# Changing a nanobody against an AlpA family phage regulatory protein

The target is an AlpA family phage regulatory protein from Chryseobacterium.

Target sequence: MQENRYMDLNSLIKYIPFTKATIYSKVNRNQIPFKKIGKKLIFSKEEIDRWIDEGGKMKKEVKIPVLVV

Starting nanobody, numbered sequentially: QVQLQESGGGLVQAGGSLRLSCAASGTTISTYEVGWYRQAPGKERELVAGIGSGGSTDYADSVKSRFTISRDNAKNTVYLQMNSLKPEDTAVYYCAAITAGYGVRLYWGQGTQVTVSS

Every structure and effect on binding described here comes from a computer model, not from measurement.

## Step 1: Y102V and G103N

What happens when the binder's CDR3 loop takes Y102V and G103N?

Prediction: Affinity is higher, and this becomes the running best. Y102 only grazed target G55, whereas the smaller valine rests against target Q31. Position 103 still just brushes G55, and binder G101 gains a backbone hydrogen bond to target K26. The loop may sit better, though the credit cannot yet be divided.

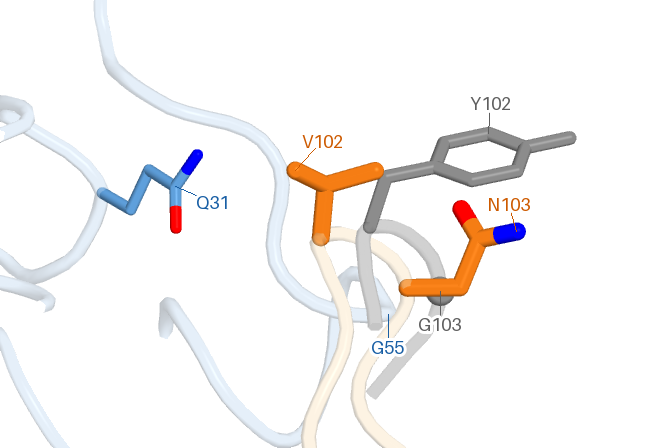
Y102V and G103N near target Q31 and G55, with old side chains gray, new ones orange and target residues blue. In every panel, a dashed line is a polar contact in that particular model; the discussion ignores those that don't recur across predictions.

## Step 2: E33D and V104A

What about E33D in CDR1 with V104A in CDR3?

Prediction: Affinity is lower. D33 keeps the glutamate's packing on target F18 and T22 and its hydrogen bonds to T19 and T22. A104 retains target W51 and a backbone hydrogen bond with G55 but loses I52 and G56, so reduced nonpolar contact is a plausible cause.

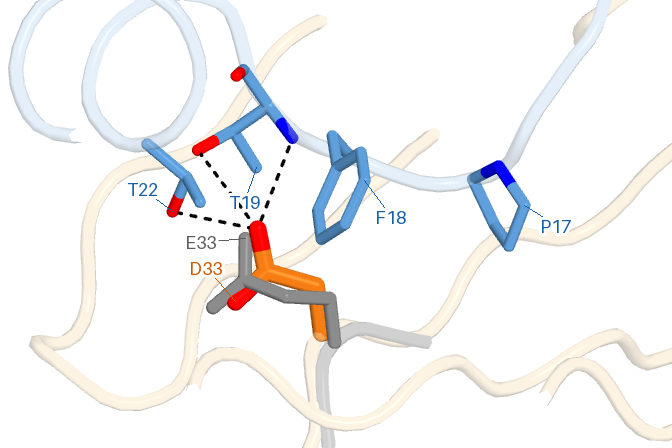
E33D beside target F18, T19 and T22.

## Step 3: E33N and V104R

How do E33N and V104R fare at the same positions?

Prediction: Affinity is far lower, and the model cannot place the binder reliably. Asparagine removes the charge that faced the target's threonine hydroxyls, while arginine brings a long, charged side chain to nonpolar W51 and I52. Either could be responsible.

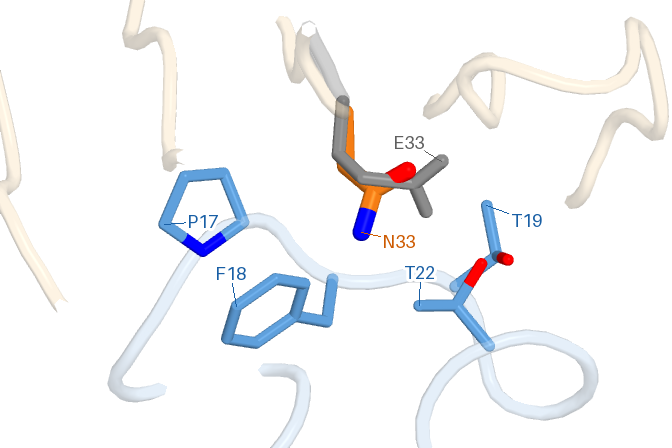
E33N overlaid on the earlier pose, near target T19 and T22.

## Step 4: G50Y and A100Q

What follows from G50Y in CDR2 and A100Q in CDR3?

Prediction: Affinity drops sharply, leaving no dependable pose. G50 lay at the edge of target T19, and A100 hydrogen-bonded to target K26 through its backbone. Both replacements add bulk that may not fit.

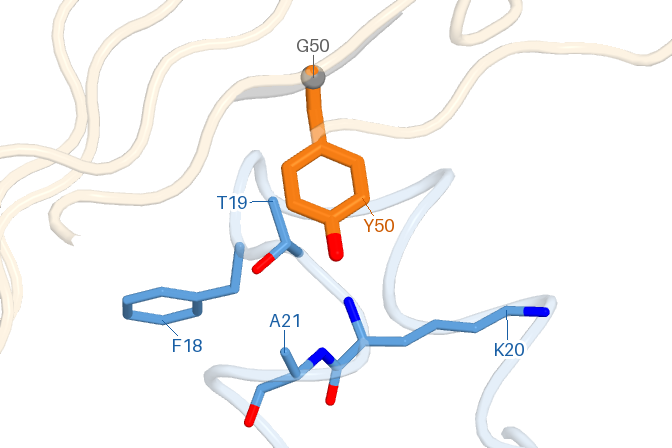
G50Y overlaid on the earlier pose, near target T19, K20 and A21.

## Step 5: A97G and V102T

How does CDR3 respond to A97G and V102T?

Prediction: Affinity is about the same, so the running best stays. Position 97 still skims target P17. Threonine, shaped like valine but more polar, only brushes target Q31, G55 and G56. Binder D58 picks up target I13 while binder V104 loses I52, and these shifts may be minor or offsetting.

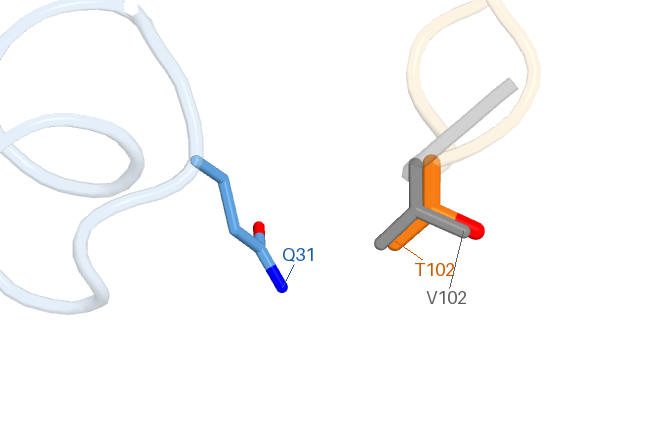
V102T beside target Q31.

## Step 6: I51V and A100P

What do I51V in CDR2 and A100P in CDR3 do?

Prediction: Affinity is much lower. Position 51 still grazes target T19, and P100 keeps the backbone bond to target K26. Elsewhere, binder D58 stops packing on T19 and binder V104 on I52. Proline could strain the loop, but these modest losses do not explain so large a drop.

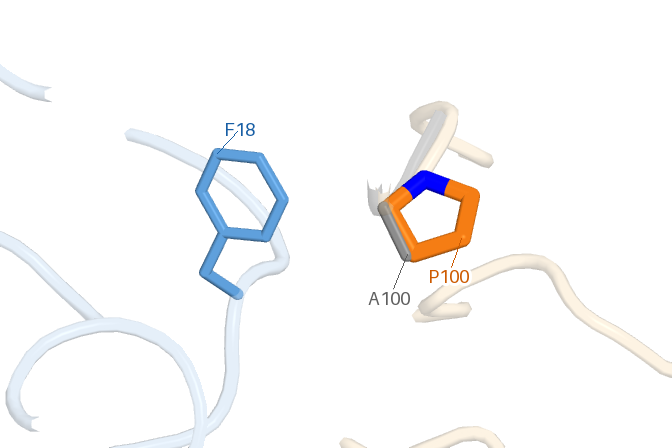
A100P near target F18.

## Step 7: T28S and T31I

Do T28S and T31I in CDR1 matter?

Prediction: Affinity is higher, giving a new running best. Neither position touches the target steadily, before or after, but binder D58 gains packing on target K20. Any benefit is probably indirect, perhaps through loop shape.

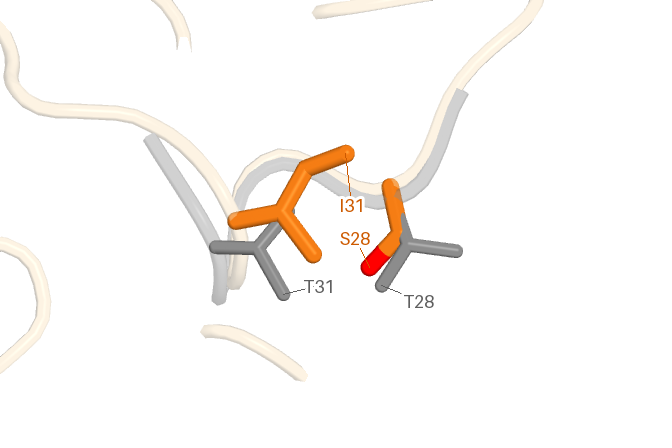
T28S and T31I, with no target residue close enough to draw.

## Step 8: G101L

What does G101L do in CDR3?

Prediction: It lowers affinity. The glycine's backbone hydrogen bond to target K26 gives way to a glancing contact, and binder V102 comes off target Q31. Glycine may permit a bend that leucine resists.

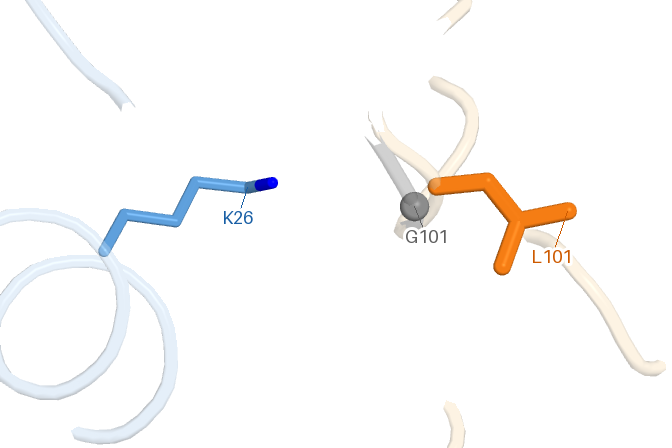
G101L beside target K26.

## Step 9: I98L

What comes of I98L in CDR3?

Prediction: Affinity is far lower, with the binder's placement uncertain. I98 packed on target P17 and F18. Leucine is similarly nonpolar but branches farther from the backbone, which suggests that exact shape matters against these rings.

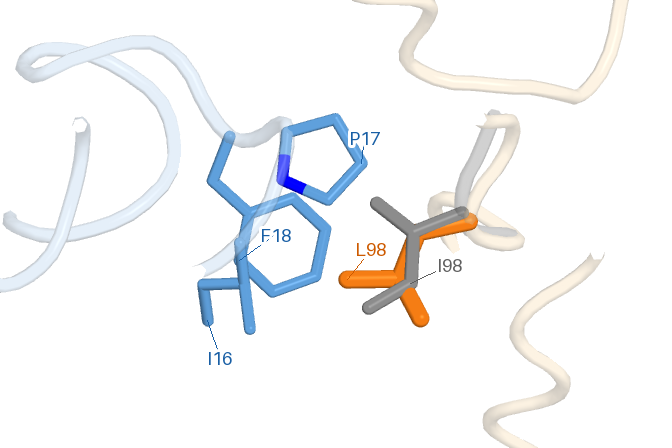
I98L near target I16, P17 and F18.

## Step 10: A97Y and N103W

How does CDR3 take A97Y and N103W?

Prediction: Affinity falls steeply, and no convincing pose emerges. A97 and N103 had only marginal contact with target P17 and G55, respectively. A light contact need not mean spare room, and either ring could disturb the loop.

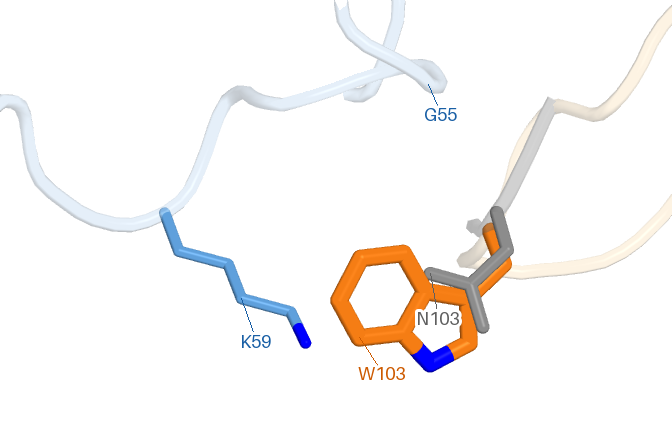
N103W near target G55 and K59.

## Step 11: V102I and V104Y

What if CDR3 carries V102I and V104Y?

Prediction: Affinity is much lower. Y104 keeps target W51, G55 and G56, loses I52, reaches F18, and both packs on and hydrogen-bonds to K26. I102 leaves target Q31 and just skims G55. Binder G101 loses its bond to K26, and packing on target I52 passes from binder L106 to I98. The tyrosine may win its contacts by displacing the rest of the loop.

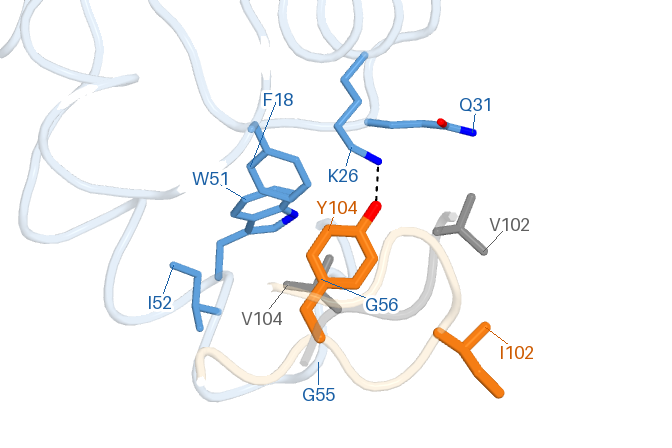
V104Y and V102I among target F18, K26, Q31, W51, I52, G55 and G56.

## Step 12: N103G

What happens when N103G restores the original glycine?

Prediction: Affinity is lower. Either residue only grazes target G55, but binder V102 now loses target Q31, while binder D58 gains I13. Asparagine may steady the loop, and probably contributed in step 1.

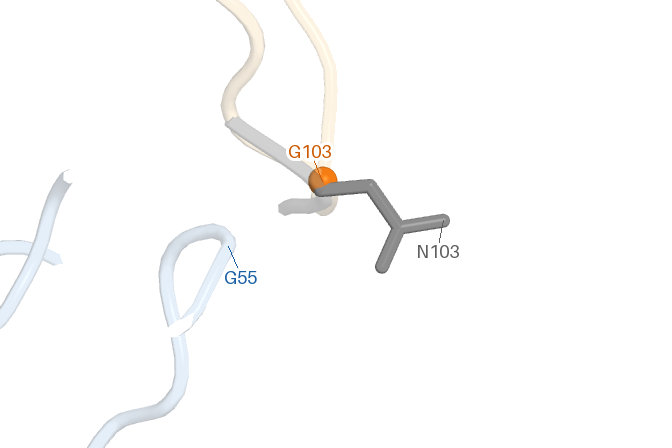
N103G beside target G55.

## Step 13: I98L and G101S

How does I98L behave alongside G101S?

Prediction: Again affinity is far lower, without a trustworthy pose. The changes affect the packing on target P17 and F18 and the backbone that bonded to K26. I98L alone had a similar result, so little can be said about serine.

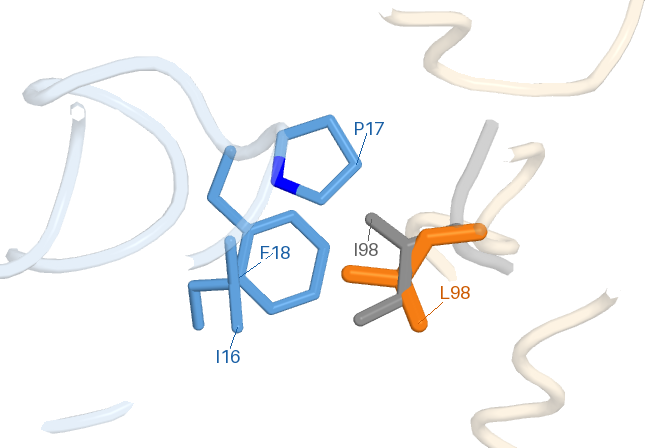
I98L beside target I16, P17 and F18.

## Step 14: E33D

What does E33D do by itself?

Prediction: Affinity is higher, and the change joins the running best. Like glutamate, aspartate packs on target F18 and T22 and hydrogen-bonds to both threonines, T19 and T22, including the T19 backbone. Unchanged contacts do not explain the gain, though a shorter side chain may be easier to hold in place. This points to V104A as the liability in step 2, although CDR1 has changed since.

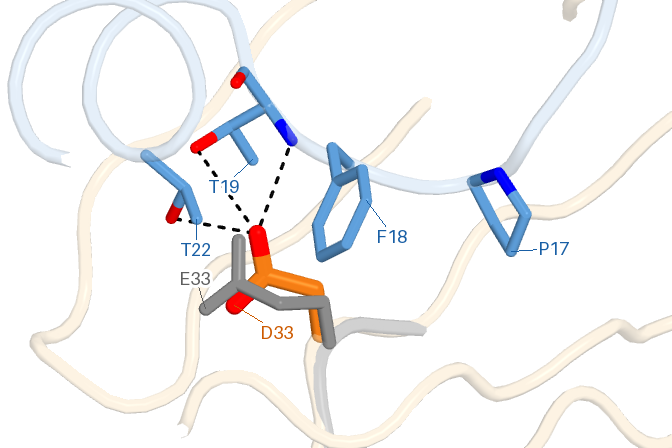
E33D beside target F18, T19 and T22.

## Step 15: A96Y and N103Y

What is the effect of A96Y and N103Y in CDR3?

Prediction: Affinity plunges, and the model settles on no clear pose. A96 sat against target P17, while N103 skimmed target G55. Tyrosine may be too large at either site.

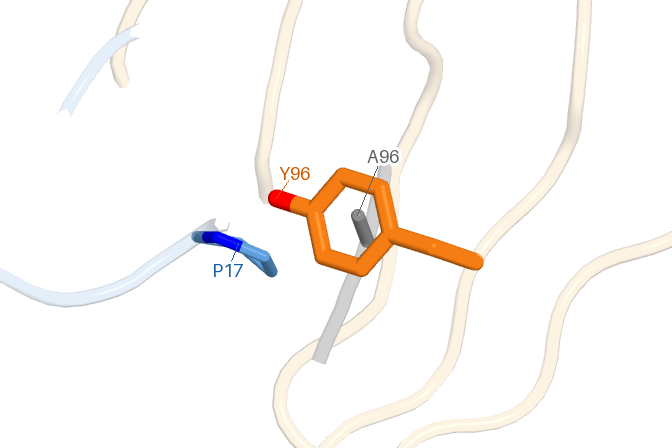
A96Y beside target P17.

## Step 16: S56R and I98K

How about S56R in CDR2 with I98K in CDR3?

Prediction: Affinity is far lower, with no reliable placement. Arginine replaces the small hydroxyl group that bonded to target T19, and lysine puts charge against nonpolar P17 and F18. Added positive charge may also be unwelcome on this lysine-rich target.

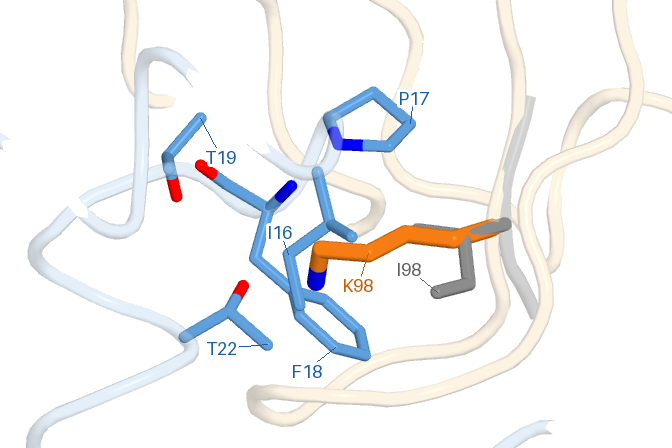
I98K overlaid on the earlier pose, near target P17 and F18.

## Step 17: D58F and A100M

Where do D58F in CDR2 and A100M in CDR3 lead?

Prediction: To much lower affinity and an unresolved pose. D58 packed on target T19 and K20 and hydrogen-bonded to the K20 backbone, a bond that a phenylalanine side chain cannot make. Methionine adds bulk where A100 bonded to target K26. Their effects cannot be separated.

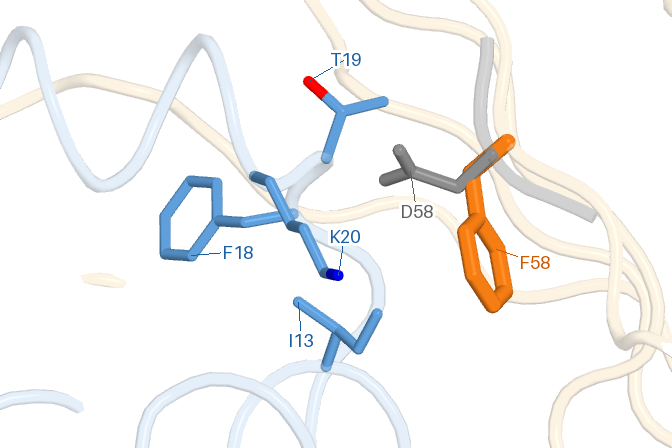
D58F overlaid on the earlier pose, near target T19 and K20.

## Step 18: A96M

What does A96M do in CDR3?

Prediction: Affinity is far lower, and the pose becomes uncertain. Alanine's methyl group rested on target P17. Methionine is also nonpolar, so size is the likely problem, consistent with the A96Y pair.

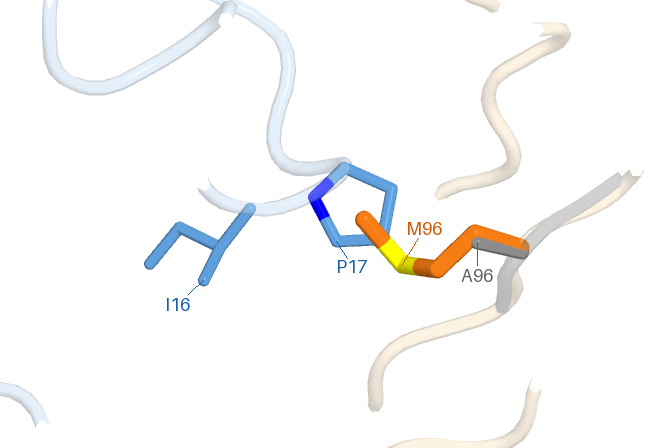
A96M overlaid on the earlier pose, near target I16 and P17.

## The final design

The overall best, from step 14, carries T28S, T31I, E33D, Y102V and G103N. Its predicted affinity is far higher than the starting design's, and its interface is modelled with confidence.

Final sequence: QVQLQESGGGLVQAGGSLRLSCAASGTSISIYDVGWYRQAPGKERELVAGIGSGGSTDYADSVKSRFTISRDNAKNTVYLQMNSLKPEDTAVYYCAAITAGVNVRLYWGQGTQVTVSS

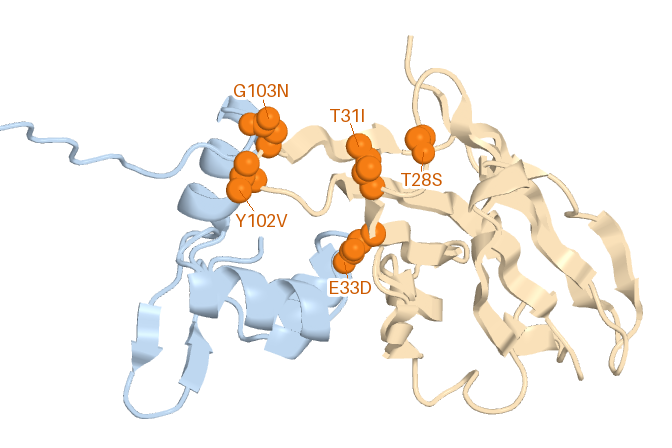
The final complex, with the target pale blue, the binder pale orange and changed side chains as orange spheres.

## What this target wants

The predictions favor closely fitting nonpolar side chains around target P17 and F18: small alanine at binder 96 and isoleucine at 98, with L106 bridging P17 and I52. Binder framework residues Y37 and L47, never varied, cover target I13 through P17, with the tyrosine hydrogen-bonding to the backbone.

Around target T19, K20 and T22, they favor short polar side chains: binder D33, S56 and D58, although only position 33 was changed alone.

In CDR3, they favor A100 and G101 offering backbone hydrogen bonds to target K26, valine or perhaps threonine at 102, asparagine at 103, and V104 against target W51 and G56, its backbone bonded to G55. Away from the interface, binder S28 and I31 are favored as a pair.

They argue against enlarging binder 96 or 101 and against even the conservative leucine at 98. With less certainty, since these came in pairs, they also disfavor proline at 100, shrinking or enlarging 104, and adding aromatic rings or positive charges at the interface.